# A minibinder at the sheet of a fungal A/B barrel

A strand-borne tyrosine stood out in the binding site, because the starting design both packed side chains against it and reached it with backbone hydrogen bonds. It belonged to a stress-response A/B barrel domain-containing protein from Ustilaginomycotina, the target of a 65-residue minibinder.

Target sequence: MPLIHIVLLKVKADIFEKGNGKDELVAKLDSLKELPIAKTNCQELSWGPPVYSERAKGWNYGLYTKFADKAAFEQYRDDEGHRSFVQTAITPNVDEVMAYDFEY

Starting binder: MKVYIDMVPGEEAEKVAKELKEKYKGKAIALIFVWDENGKLLYVIMIDEDGNIHLGFPDKDYQAQ

Co-folded model of the target and the binder:
Amino acid sequence: MPLIHIVLLKVKADIFEKGNGKDELVAKLDSLKELPIAKTNCQELSWGPPVYSERAKGWNYGLYTKFADKAAFEQYRDDEGHRSFVQTAITPNVDEVMAYDFEY
Amino acid sequence: MKVYIDMVPGEEAEKVAKELKEKYKGKAIALIFVWDENGKLLYVIMIDEDGNIHLGFPDKDYQAQ
Repeated sequence: MPLIHIVLLKVKADIFEKGNGKDELVAKLDSLKELPIAKTNCQELSWGPPVYSERAKGWNYGLYTKFADKAAFEQYRDDEGHRSFVQTAITPNVDEVMAYDFEY
Repeated sequence: MKVYIDMVPGEEAEKVAKELKEKYKGKAIALIFVWDENGKLLYVIMIDEDGNIHLGFPDKDYQAQ
């Protein structure tokens, strides 16, 4: 069964509202698709903003990923390159992270 | 491909899903997070680029990471 892995971010206001480092962060986030594990295991990978910021409750950026099955997702989750990406590109730049997974 | 995210209360979910399906078919994937008044996630609607609707339900013990 395909697995959808969604990540929502509350990117720090200093970055997204004040514009300092925003383009650099977006480029760094986009580089997720270039990780070897992402190329191998992610059937789809896209970032995007909220449709309506006024009701997004502070969630200002999101990731959609699709995997062939749960095993493919678990390999991605545990991959050293992906874990390093989370610690260097996501964690320092956000106030909150939410992940949500479902199969269909 | 683009991804758009919306957040709605449960009573508006069907209306917003229909609206976003028409607006973004062939253009983007839409994700609709359906919440109750206490901030509990009830379910997620994914509308794929072809306009197909998929529902995701949280596990009882699901935690954000």

All structures and outcomes here came from computation, and none was measured. Each variant introduced swaps into the best binder so far, termed the parent sequence, and was compared with it.

## The first strand and the central sheet

With V3->H and K23->L, the complex was predicted to form less readily, and the starting design remained the parent sequence. Binder V3 had rested against target S46 and Y64, whereas K23, in the binder's helix, made no lasting contact. The variant could not be placed reliably. A larger, more polar histidine may have suited the valine's site poorly, although the helix swap could also have contributed.

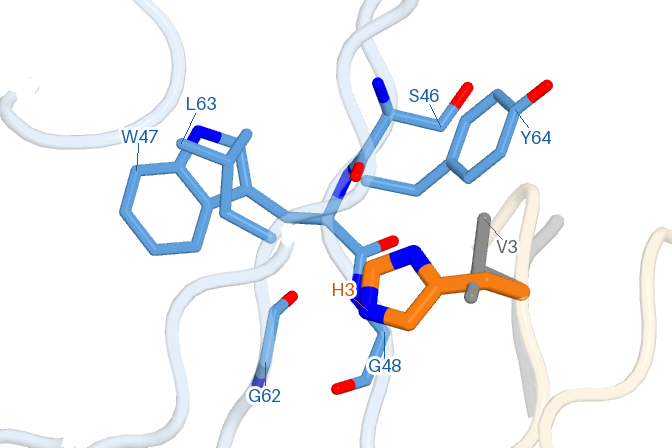
V3->H overlaid on the parent pose near target S46 and Y64, with the old side chain gray, the new one orange and target residues blue. In every panel, a dashed line is a polar contact in that particular model; the discussion ignores those that don't recur across predictions.

Our model estimated that G39->D with M46->F boosted binding, and both swaps entered the parent sequence. The new loop aspartate formed a salt bridge with target K57, where glycine had lacked a steady partner. Binder F46 met the same target residues as the methionine, namely I4, Y64, F102 and Y104, and its ring plausibly complemented this largely aromatic patch. Either swap could have supplied the gain.

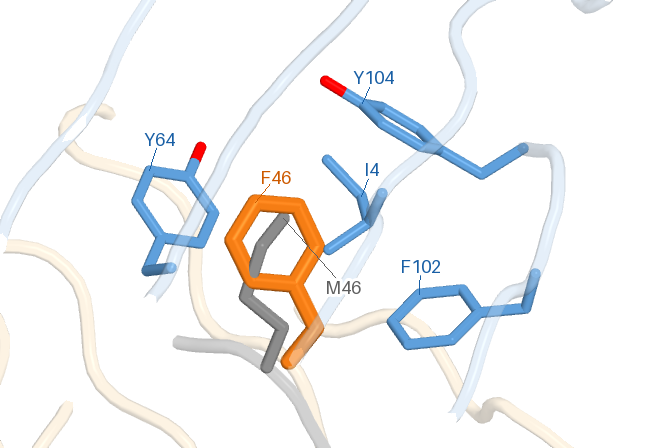
M46->F among target I4, Y64, F102 and Y104.

Consider L31->M with D39->E, which greatly worsened predicted binding. Binder L31 had packed against target I6 and Y64, and D39 had paired with target K57. No dependable binding mode emerged. Since the swaps preserved hydrophobicity and charge, side-chain length or shape probably mattered at one or both sites.

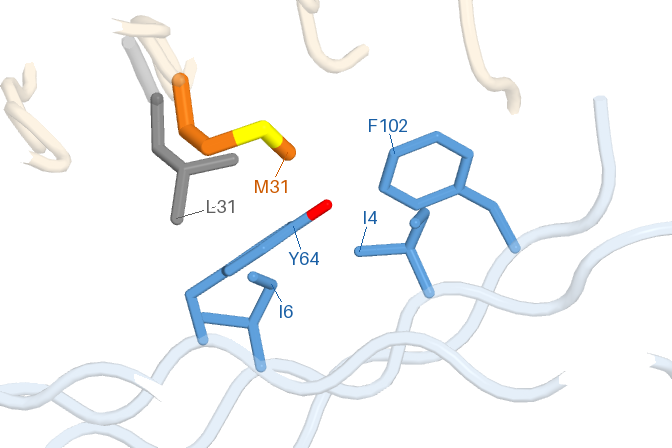
L31->M beside target I4, I6, Y64 and F102.

The binder carrying D6->E, M7->E and W35->Y fell far short of the parent sequence in modelled binding. Binder D6 had formed a salt bridge with target R55, M7 had nestled among target L8, P50, A56 and W59, and binder W35 had leaned on target K57. The variant's placement was uncertain. A carboxylate in the methionine's largely nonpolar pocket was a likely liability, though not one tested alone.

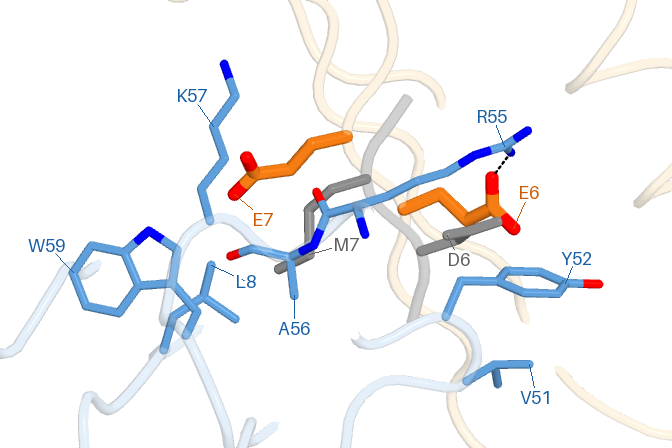
M7->E and D6->E near target L8, Y52, R55, A56 and W59.

Predicted binding under I5->M and D6->N was severely impaired. Binder I5 had contacted target P50 and G62 and shared a backbone hydrogen bond with target V51. Asparagine removed the charge that paired with target R55, while methionine lacked the beta branching that favors a strand. Either might have loosened this edge, but there was no trustworthy complex to inspect.

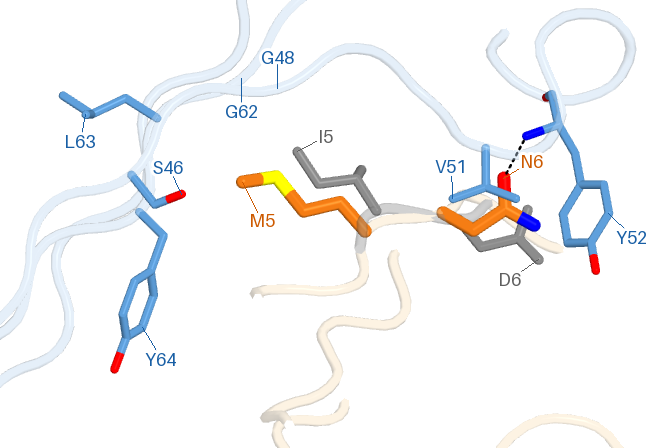
I5->M and D6->N near target V51, Y52 and G62.

With I5->V and F46->Q, the complex was expected to form far less readily. Valine shortened the binder side chain facing target P50 and G62, and glutamine put a polar amide where a ring had met target I4, Y64, F102 and Y104. Reduced hydrophobic packing could explain why no convincing arrangement was found.

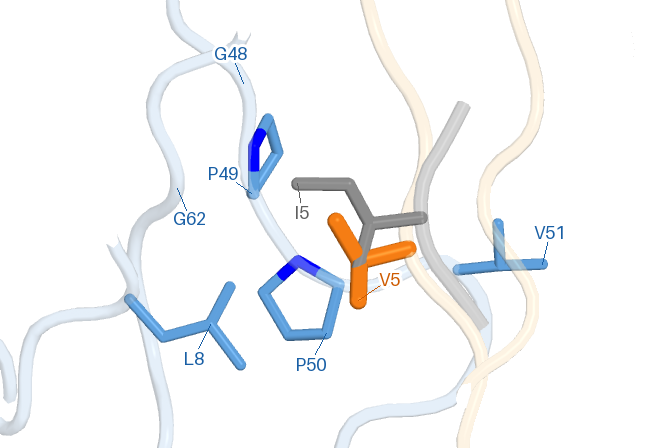
I5->V near target P50, V51 and G62.

Our model estimated that Y4->F with L31->M sharply diminished binding. Binder Y4 had lain against target V51, and L31 against target I6 and Y64, but the variant had no well-defined position. This second loss involving M31 cast suspicion on replacing the branched leucine with a flexible chain.

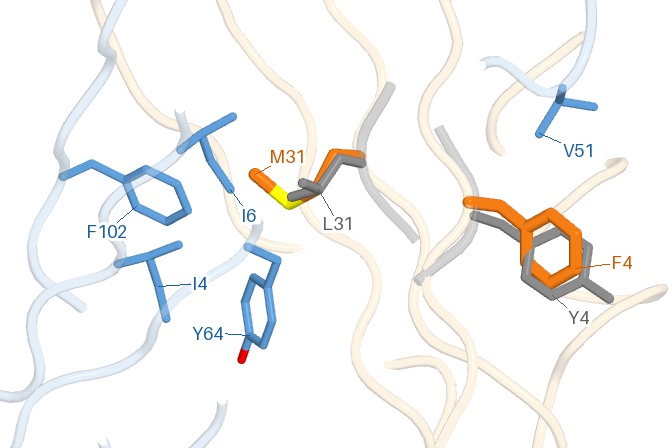
L31->M and Y4->F with target I6, V51 and Y64.

## Around target Y100 and across the sheet

Consider D39->Q, V44->W and Q63->F, which together made computed binding much worse. Glutamine removed the charge facing target K57. Binder V44 had only grazed target I6 and F102, and binder Q63 had no persistent contact. Tryptophan may have been too bulky for the space between the sheets, although the complex was too uncertain to show a clash.

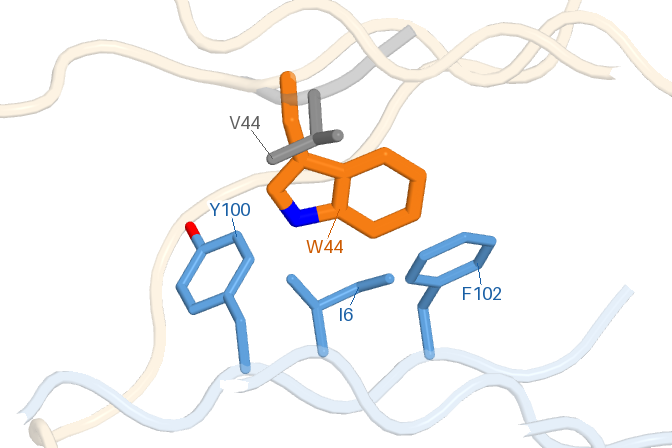
V44->W beside target I6, Y100 and F102.

The binder carrying K2->R, Y4->F and P58->S far outperformed the parent sequence in predicted binding, and all three swaps were carried forward. Binder R2 still only brushed target S46, and F4 retained the packing on target V51, although binder D6 lost its own contact there. The clearest change was at binder position 58. Proline had simply packed against target Y100, whereas serine kept that contact and added a backbone hydrogen bond to it, along with a hydrogen bond to the backbone of target D101.

Proline has neither a backbone NH nor a hydroxyl, so these new bonding opportunities offered the likeliest explanation, although the serine was not tested alone. The presence of F4 here also pointed to M31 as the problem in their earlier pairing.

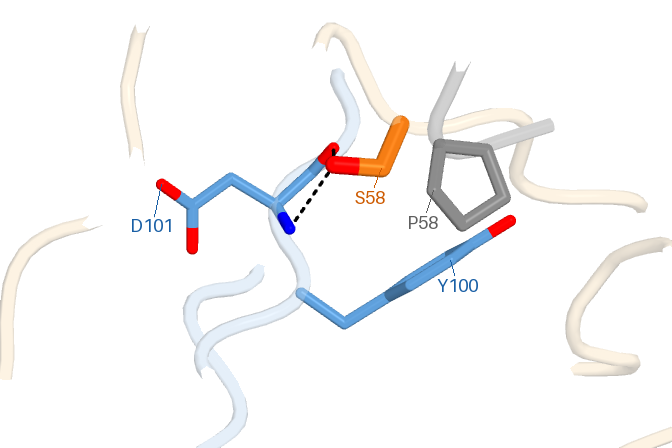
P58->S beside target Y100 and D101.

Modelled binding under I5->V, I29->F and Q63->I was strongly impaired. Binder I29 had sat against target Y64, while Q63 had skimmed target A99. Crowding by the new ring or thinner packing from binder position 5 could have been responsible, but without a reliable pose these could not be distinguished.

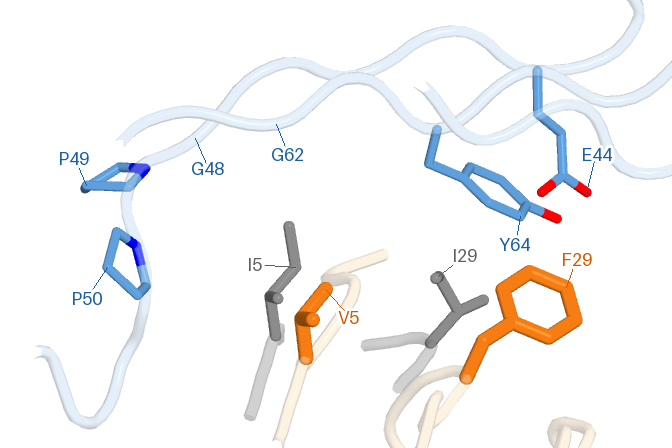
I5->V and I29->F near target P50, G62 and Y64.

With L42->M and F46->D, the complex was predicted to form much less readily. Binder L42 had made only marginal contact with target Y100, whereas F46 had occupied the target's aromatic patch. The variant found no clear placement. Burying aspartate there would be costly, consistent with the earlier loss involving glutamine at the same position.

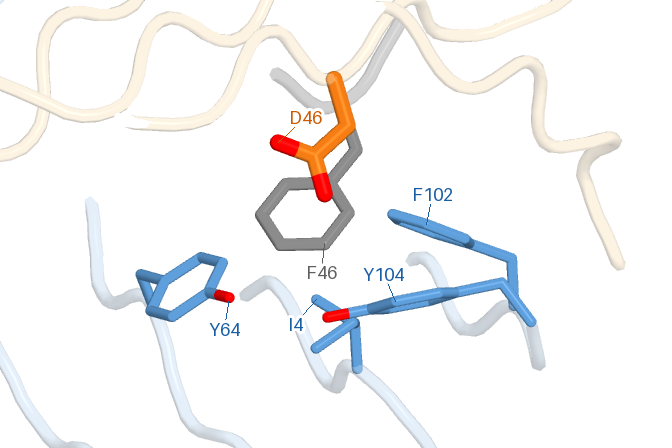
F46->D among target I4, Y64, F102 and Y104.

## The binder's tail and the strand edges

Our model estimated that I5->V with Q65->F greatly diminished binding. Binder V5 lost the packing on target P50 and G62 and the backbone bond to target V51, which it now scarcely reached. At the binder's tail, Q65 had contacted target V7, V86 and V97 and made a backbone hydrogen bond to target H82. Phenylalanine instead packed against target V7, L63, H82, V86 and I90, without that bond. Binder E49 also no longer sat near the like charge of target E44, but neither this relief nor the new packing apparently offset the losses.

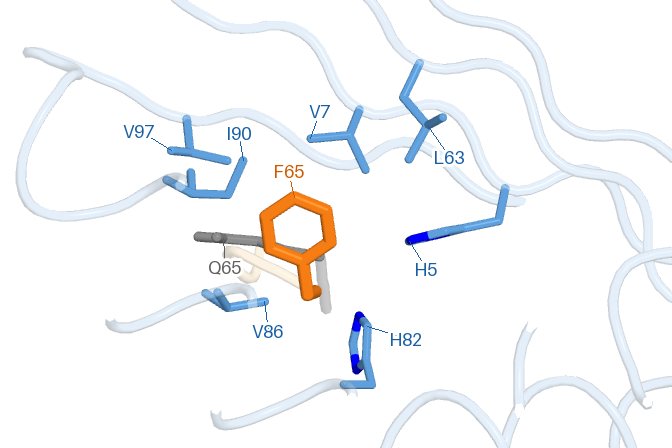
Q65->F among target V7, L63, H82, V86, I90 and V97.

Consider F33->Y with A64->P, which substantially worsened predicted binding. Binder Y33 retained the contacts with target I6, L8 and M98, while P64 lost a faint contact with target H5. Binder I5 shifted from target P50 to L8. These modest changes did not explain so large a loss, though a buried hydroxyl or a constrained tail might have contributed.

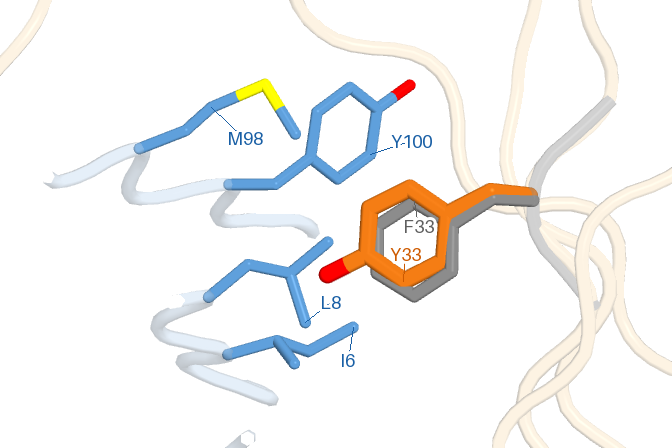
F33->Y against target I6, L8, M98 and Y100.

The binder carrying M7->E, F46->M and S58->P performed far below the parent sequence in computed binding. It could not be positioned with confidence. Two swaps restored starting residues, removing the ring from the aromatic patch and the serine that bonded to target Y100 and D101. Glutamate again replaced the methionine beside target A56 and W59, leaving several plausible causes.

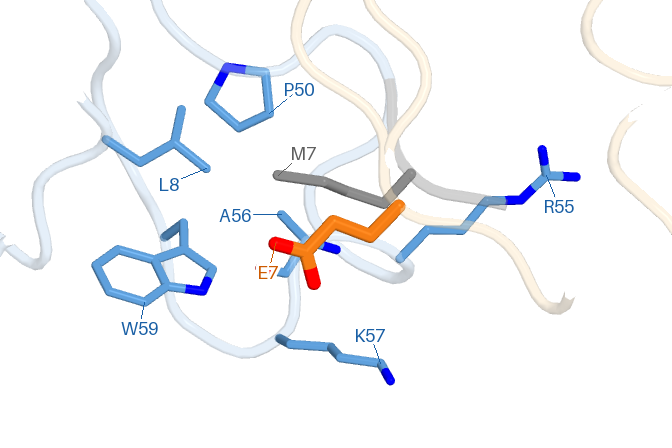
M7->E near target R55, A56 and W59.

Predicted binding under G56->L and A64->S was heavily impaired. Binder L56 packed against target Y100 and F102 but lost glycine's backbone bond to Y100, while S64 traded a glancing contact with target H5 for one with A99. Binder L31, F33 and E49 gained contacts with target F102, Y100 and Y104, respectively. However, binder V3 left target S46, and I5 lost target P50 and the backbone bond to V51. Added bulk at one edge seemed to have tipped the binder away from the other.

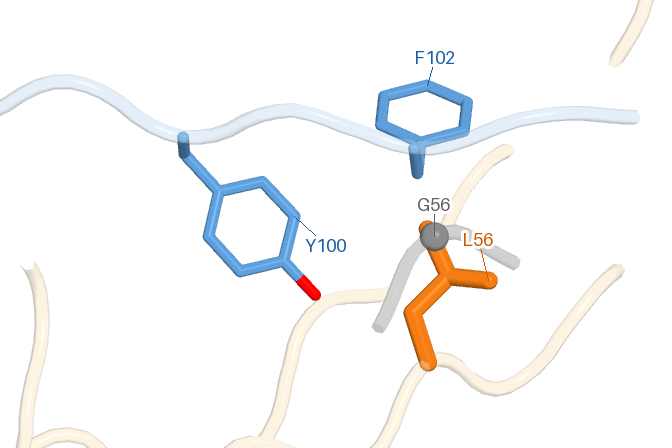
G56->L beside target Y100 and F102.

With M7->W and Q65->F, the complex was expected to form far less readily. Tryptophan kept the methionine's contacts and also reached target L8 and P50, but binder I5 lost its packing on P50, suggesting competition for space. Binder F65 retained target V86 and V97 while losing V7 and, once again, the hydrogen bond to target H82.

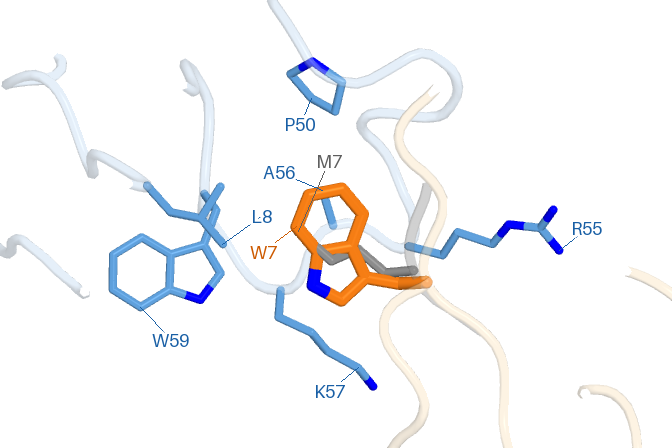
M7->W among target L8, P50, R55, A56 and W59.

Our model estimated that I5->L, L31->I and L41->Y severely diminished binding. Binder L41 had rested on target M98 and Y100, where tyrosine would need more room. The other swaps merely moved a branch point in side chains facing target P50 and G62, or I6 and Y64. No secure pose emerged, so a mismatch of shape remained an inference.

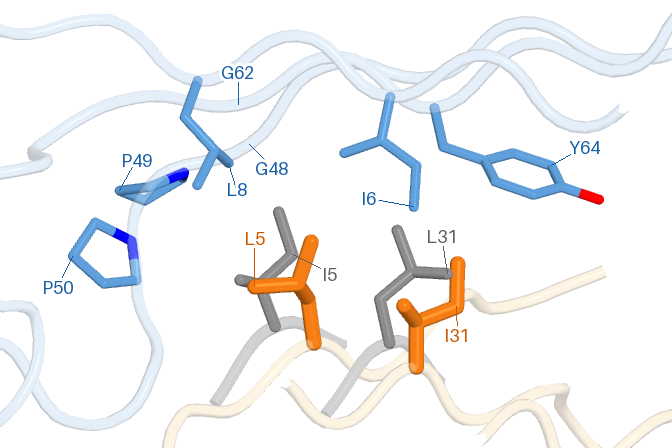
I5->L and L31->I near target I6, P50, G62 and Y64.

## The interface as a whole

The best design carried K2->R, Y4->F, G39->D, M46->F and P58->S. It had a confidently modelled interface and was predicted to bind far better than the starting binder.

Final sequence: MRVFIDMVPGEEAEKVAKELKEKYKGKAIALIFVWDENDKLLYVIFIDEDGNIHLGFSDKDYQAQ

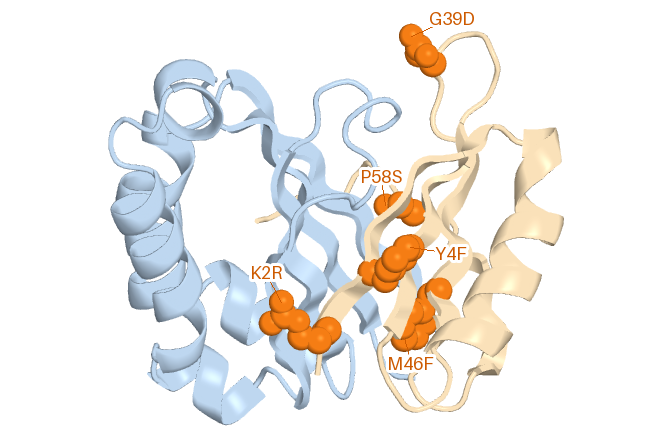
The final complex, with the target pale blue, the binder pale orange and side chains that differ from the start as orange spheres.

The predictions favored a hydrophobic sheet held by hydrogen bonds at both edges. At its center, binder I29, L31, F33 and F46 covered the target surface around I6, Y64 and F102. Along one edge, binder I5 paired with target V51, acidic D6 met target R55, and nonpolar M7 lay against target A56 and W59. Along the other, the small binder residues G56 and S58 bonded to target Y100, with serine also reaching D101. An aspartate at binder position 39 faced target K57, and the terminal glutamine bonded to target H82.

Because swaps were always combined, the cautions for individual positions remained tentative. The predictions disfavored variants with charge at binder position 7, polar or charged residues at 46, extra bulk at 44 or 56, or phenylalanine at 65. Even conservative replacements of binder I5 or L31 always accompanied large predicted losses, suggesting that this target required close shape matching as well as hydrophobicity.